# Shaping a minibinder against XisI, side chain by side chain

The surface covered by this binder on the bacterial protein XisI is a patchwork of helices, strands and loops. It includes an acidic stretch rich in aspartate and glutamate, along with hydrophobic phenylalanine, leucine and methionine side chains.

The target sequence: MDRIVHYQNLIKHFFESYTSIWMAPPQPPYDIMLAFDDHHRQYMMRELGWTESRRIHRTILHVVLKNDKIWIEEDMTEDGIATYFLEQGVPRNDIVLGFQHPSMRPFTEFAVE

The starting minibinder, 75 residues long: MDKDKVYQRLRYLIKLKVKDKKKLRKVLKKVVDEILKTDGENDVEFKDDNGEEYVVKVIPDDFEGYPLFKVVKKQ

The predicted pose of the binder on its target:
């Protein structure tokens, strides 16, 4: 299997599995929306809704495939999607914490770029 | 300083050292609370699963919504 297609499948599998956890009762009355774009290699999970007075409109997960690596641009999950990628055999050098400033990436266990 | 972003940024750094989920949550709550309370002016210490001590340092110039943190071994 092509490595990029393999990574796309891993990303989509995690997003779909994690959505099932969010949708399980009890949960807040917010919508979870998935946006998968294989053509532009963008994958997003959004939380949408309203509290009594405030708009809920935020990114739970944003993953991008860039330069043959998995870039985590946002991750608000409890266990972190990077743990899942490692468990599935993705090399640490194929994962970038994109939400970290570039100057801090050398201090992670992942690639700088 | 956005509490949720501080929490998640530190989670990815501290998770490298604290593997037990219960300990990780306790450590994160303590560290995040202290950083927010002092607006990052004091270093915050924590211990990993083996009792090894680490220090969380806040880089002075907080970027909009993306604060910088460094986790170093104490001595």

All the structures and binding effects described here were computed, and none was measured. Each variant was built on the best design so far, called the template, and compared with it. Mutations always refer to the binder.

## 1. R11H

R11H, in the binder's first helix, was computed to be neutral. Neither the starting design nor this variant could be placed reliably on XisI, so there were no contacts by which to compare arginine with the shorter, mostly uncharged histidine. The template kept Arg11.

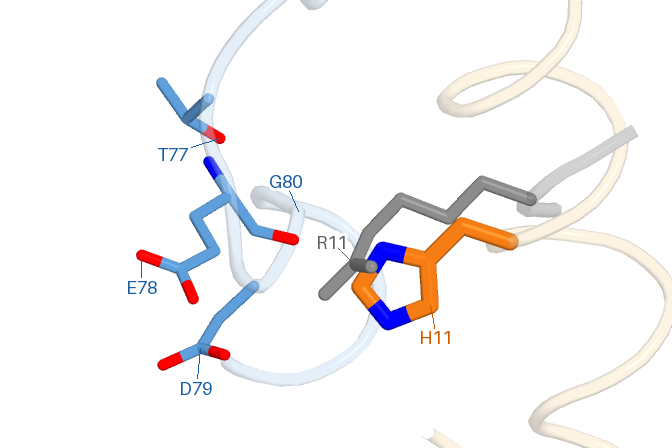
R11H, with the old side chain in gray, the new one in orange, and target residues Thr77, Glu78, Asp79 and Gly80 in blue. Here and below, any dashes link polar atoms that lie close in one sampled model; the text follows the consensus of the predictions, so the two can differ.

## 2. R11Y

An aromatic replacement at the same position, R11Y, also made no appreciable computed difference. The binder still lacked a well-defined position on the target, and the starting design remained the template.

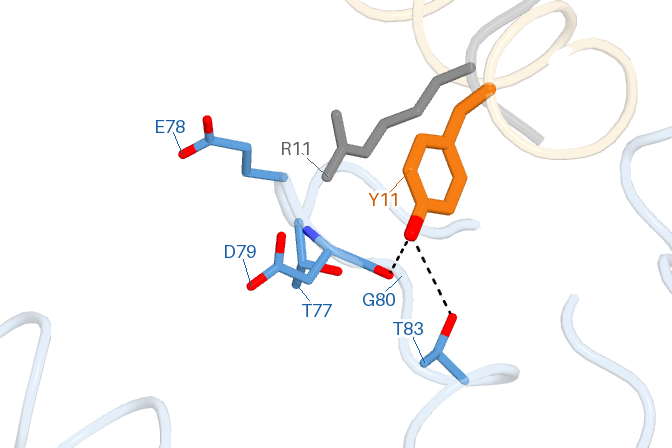
R11Y beside target residues Thr77, Glu78, Asp79, Gly80 and Thr83.

## 3. Y12L

One step along the helix, Y12L was computed to be unfavorable. Leucine lacks tyrosine's ring and hydroxyl, but with neither design docked convincingly, no particular contact could explain the decline. Tyr12 stayed.

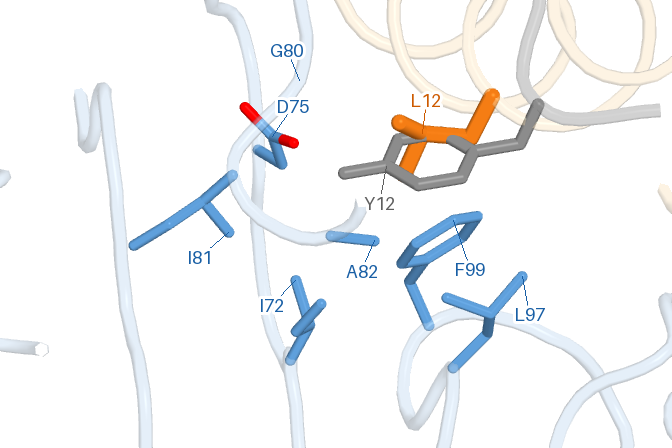
Y12L among target residues including Asp75, Ala82, Leu97 and Phe99.

## 4. Y66I

The loop mutation Y66I was computed to be favorable and entered the template. The binder now took up a defined position on XisI, although its Ile66 made no consistent contact with the target. Any benefit was presumably indirect.

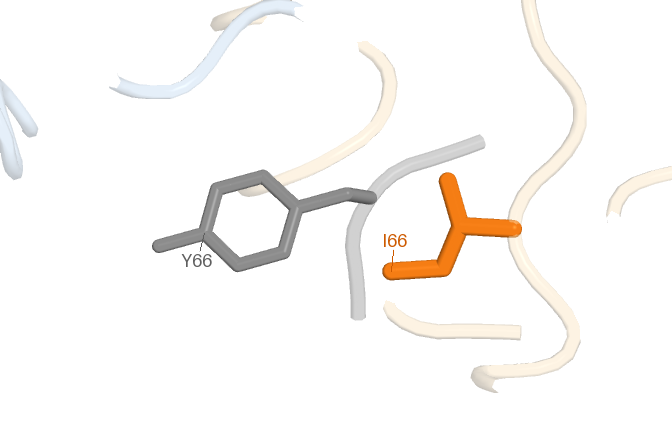
Y66I, with the old binder laid onto the new pose and no target residue near enough to draw.

## 5. R9Q, K15R and I66Y

This variant combined R9Q and K15R in the first helix with I66Y, which restored the loop's tyrosine. Together they were computed to be favorable, and all three were carried forward.

Binder Arg9 had used its backbone to hydrogen-bond to target Gln100, whereas Gln9 lay against target Phe99 and bonded to its backbone. At position 15, lysine's hydrogen bond to target Thr83 gave way to an arginine salt bridge with target Glu109, despite the like charge of target Arg92 nearby. Tyr66 only grazed the target's Glu74 and Phe99.

Elsewhere, the binder's Tyr7, Gln8 and Arg11 gained contacts with target Glu78, Glu74 and Asp79, respectively, while its Arg25 lost a salt bridge to Glu78. No single mutation could be given the credit.

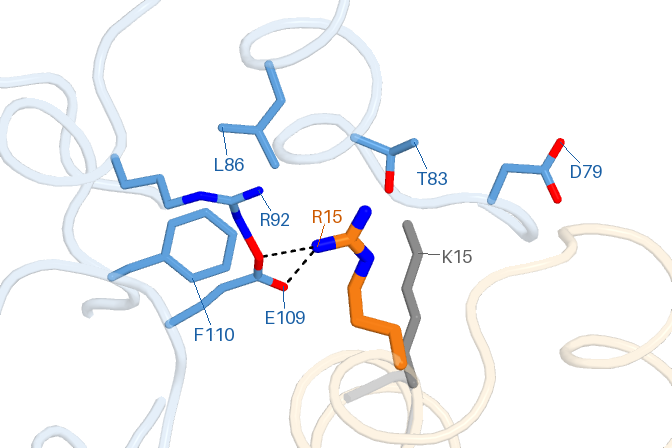
K15R with target residues including Thr83, Arg92 and Glu109.

## 6. R11D

Reversing a charge in the first helix with R11D was computed to be strongly unfavorable. Binder Arg11 had formed a salt bridge with target Asp75, hydrogen-bonded to the backbone of Thr77 and rested against Asp79 and Gly80. With aspartate, the binder no longer docked reliably, probably because a negative side chain was repelled by this acidic stretch. The template was unchanged.

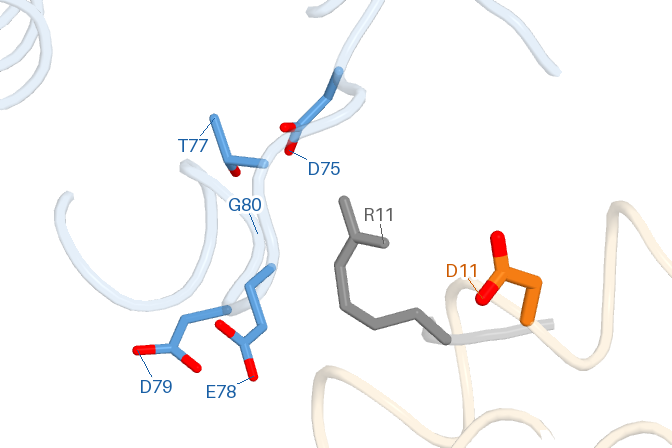
R11D next to target residues Asp75, Thr77, Glu78, Asp79 and Gly80.

## 7. D4E, Q9N and L36V

D4E and Q9N in the first helix, with L36V in the second, were computed to be neutral as a set and were not kept. Binder Glu4 touched target Met76 as Asp4 had. Asn9, shorter than glutamine, lost the hydrogen bond to the backbone of target Phe99 but lay against Phe99 and Met104. Position 36 had no lasting contact either way, and binder Arg25 regained its salt bridge to target Glu78. Small gains and losses may have cancelled.

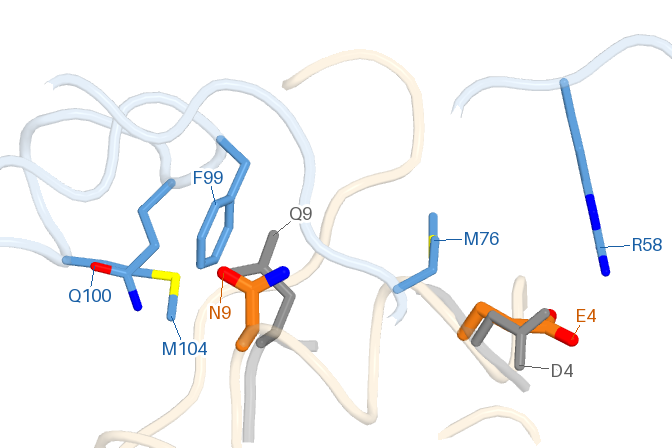
Q9N and D4E with target residues Arg58, Met76, Phe99, Gln100 and Met104.

## 8. R11Y, Y12F and L13G

Three consecutive first-helix mutations, R11Y, Y12F and L13G, were computed to be highly unfavorable and were discarded. The binder lost its defined placement, and each change offered a possible reason.

Tyrosine at 11 could not keep the salt bridge to target Asp75. Phenylalanine at 12 lacked the hydroxyl of Tyr12, which had hydrogen-bonded to target Asp75 and the backbone of Ile81 and Ala82, with its ring among Ala82, Leu97, Phe99 and Phe110. Glycine at 13 removed a leucine that touched target Phe107, and it also tends to destabilize helices. This variant could not separate those effects.

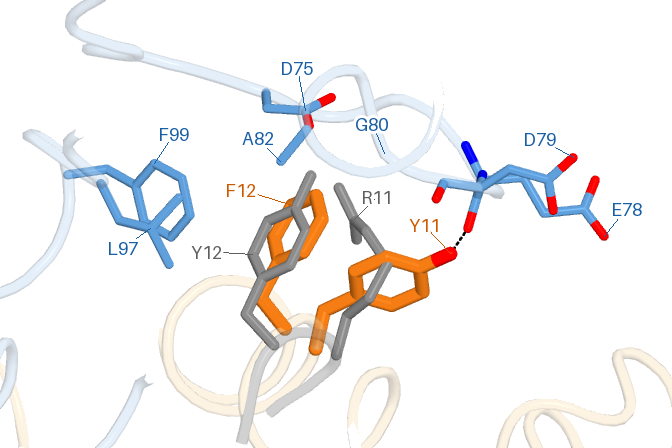
Y12F and R11Y with target residues including Asp75, Asp79, Ala82, Leu97 and Phe99.

## 9. R11K

R11K was computed to be favorable, giving a new template. Like arginine, lysine formed a salt bridge with target Asp75 and a hydrogen bond to the backbone of Thr77. It added a bond to the backbone of Asp75 and no longer leaned on Asp79.

Binder Tyr12 gained packing against target Asp75 and Gly80, and binder Arg25 against Glu78, while binder Gln8 lost its hydrogen bond to Glu74. Lysine's compact charged tip may have fitted this stretch of backbone better than arginine's broad, flat one.

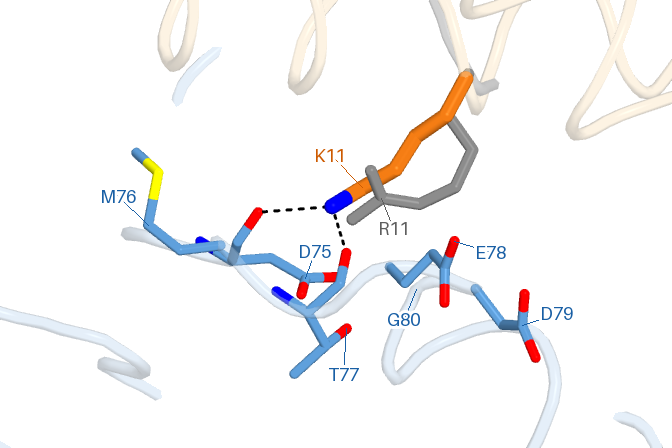
R11K alongside the target segment from Asp75 to Gly80.

## 10. Q8W

Q8W, also in the first helix, was computed to be unfavorable by a wide margin. Binder Gln8 had nestled against target Asp75, Met76 and Phe99 and hydrogen-bonded to the Asp75 backbone. With tryptophan, no dependable binding arrangement emerged, suggesting that its double ring was too large for the space. The template retained glutamine.

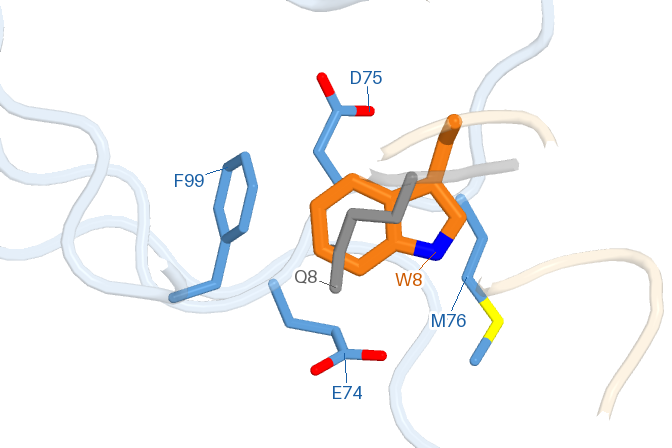
Q8W with target residues Glu74, Asp75, Met76 and Phe99.

## 11. K21S

In the second helix, K21S was computed to be neither favorable nor unfavorable. Binder Lys21 had formed a salt bridge with target Glu87, and serine offered no regular contact in its place. The bridge apparently contributed little, as is common when water competes for the charges. Lys21 remained.

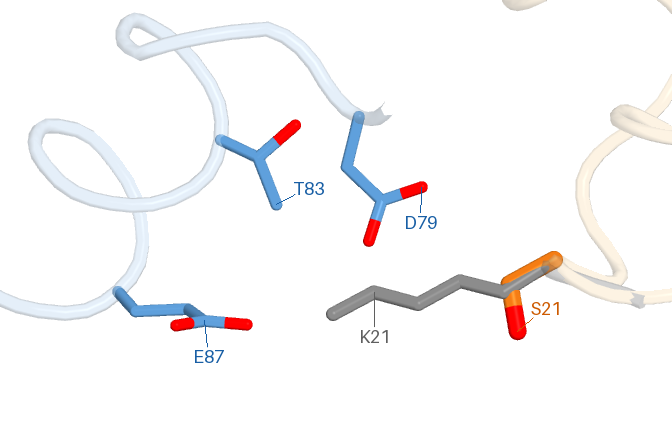
K21S near target residues Asp79, Thr83 and Glu87.

## 12. F63L

The computed effect of F63L, in a binder loop, was negligible. Leucine rested on target His101 as phenylalanine had, implying that this contact did not require an aromatic ring. The mutation was not adopted.

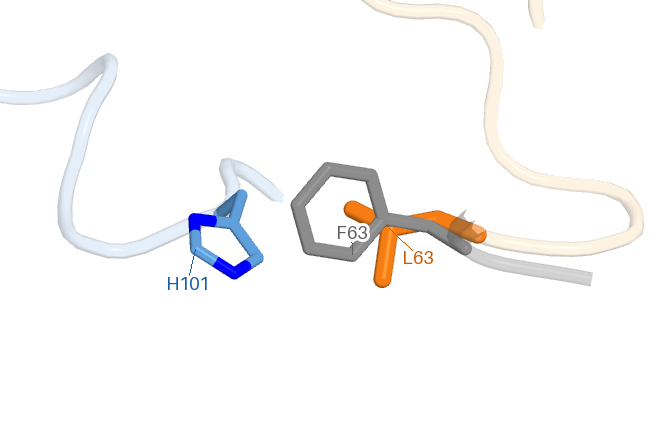
F63L beside target His101.

## 13. F63V

Shortening the same side chain further with F63V was likewise computed to be neutral. Valine scarcely reached target His101, so packing from position 63 seemed to matter little. The template still carried Phe63.

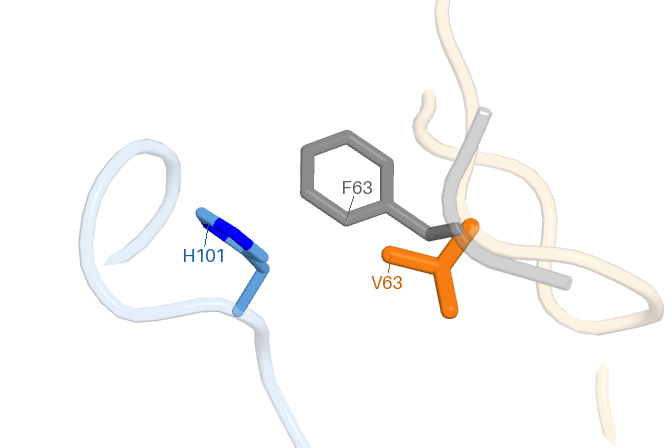
F63V with target His101.

## 14. Q8V

Back in the first helix, Q8V was computed to be favorable and joined the template. Valine gave up glutamine's hydrogen bond to the backbone of target Asp75 and its contact with Met76, but still sat against Asp75 and Phe99.

The surroundings shifted too. Binder Tyr7 moved from target Glu78 to Met76, binder Gln9 met target Gln100, and binder Lys21 paired with target Asp79, while binder Lys5 lost its salt bridge to target Glu74. Taken with Q8W, this suggested that a compact fit at position 8 mattered more than a hydrogen bond.

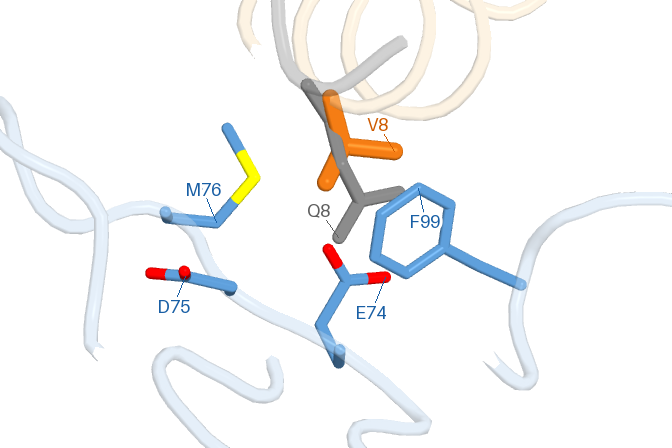
Q8V with target residues Glu74, Asp75, Met76 and Phe99.

## 15. L68Q

The loop mutation L68Q was computed to be strongly unfavorable and was dropped. Binder Leu68 had lain against target His101. Glutamine kept that contact, hydrogen-bonded to the His101 backbone and also reached target Gln100. The binder's Gln9 and Tyr66 gained hydrogen bonds as well.

In the first helix, however, Tyr7, Val8 and Gln9 lost their packing against target Met76, Asp75 and Gln100, respectively. The new polar contacts may not have repaid a looser helix fit and the cost of stripping water from glutamine.

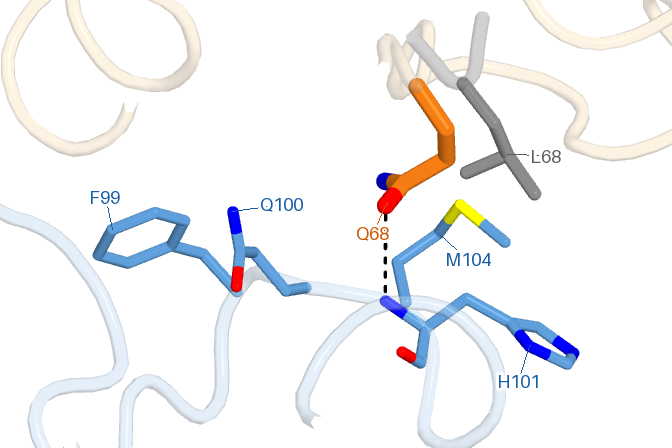
L68Q with target residues Phe99, Gln100, His101 and Met104.

## 16. K70Y

For K70Y, in the binder's third strand, the computed effect was very unfavorable, and Lys70 was retained. Both side chains merely brushed target Met104, and the only contact lost was between binder Gln9 and target Gln100. The contacts did not explain so large a decline.

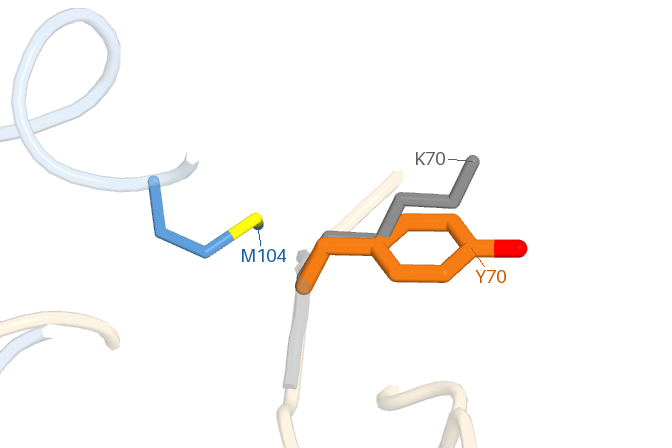
K70Y near target Met104.

## What XisI wants from a binder

The best design overall was variant 14, computed to be far more favorable than the start and confidently placed on the target. It carried Q8V, R9Q, R11K and K15R, with position 66 back at its original tyrosine.

The final sequence: MDKDKVYVQLKYLIRLKVKDKKKLRKVLKKVVDEILKTDGENDVEFKDDNGEEYVVKVIPDDFEGYPLFKVVKKQ

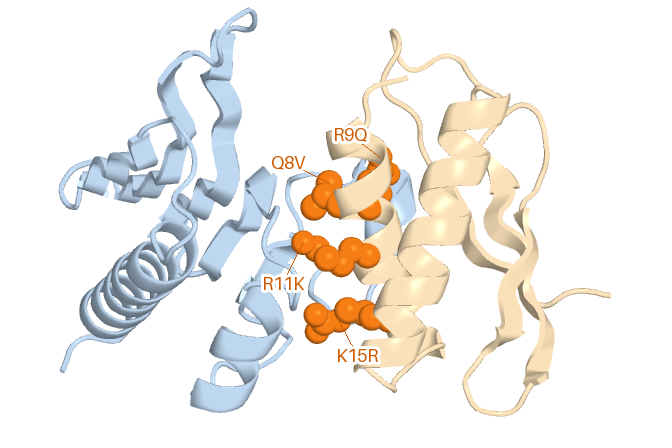
The final complex, with the target in pale blue, the binder in pale orange, and side chains that differ from the start as orange spheres.

The predictions favored an interface carried by the binder's first helix. Position 11 called for a positive charge, preferably lysine, to engage target Asp75 and the nearby backbone. Position 12 suited tyrosine, whose ring met target Leu97, Phe99 and Phe110 while its hydroxyl made hydrogen bonds. At position 8, compact valine against target Asp75 and Phe99 did best. Binder Gln9 contacted target Gln100 and binder Arg15 paired with target Glu109, though their individual contributions were never isolated.

Around that core, the binder's Asp4, Lys21 and Arg25 formed modelled salt bridges with target Arg58, Asp79 and Glu78, respectively, and its Tyr66 bonded to the backbone of target Phe99. Beside target His101, the predictions preferred leucine to glutamine at binder position 68, while position 63 tolerated smaller hydrophobic residues. Position 21 had accepted serine in an earlier template.

The computations argued against a negative charge at 11, great bulk at 8, leucine at 12, glutamine at 68, tyrosine at 70, and the combination of R11Y, Y12F and L13G. They favored matching charge and fit along the first helix over simply adding hydrogen bonds.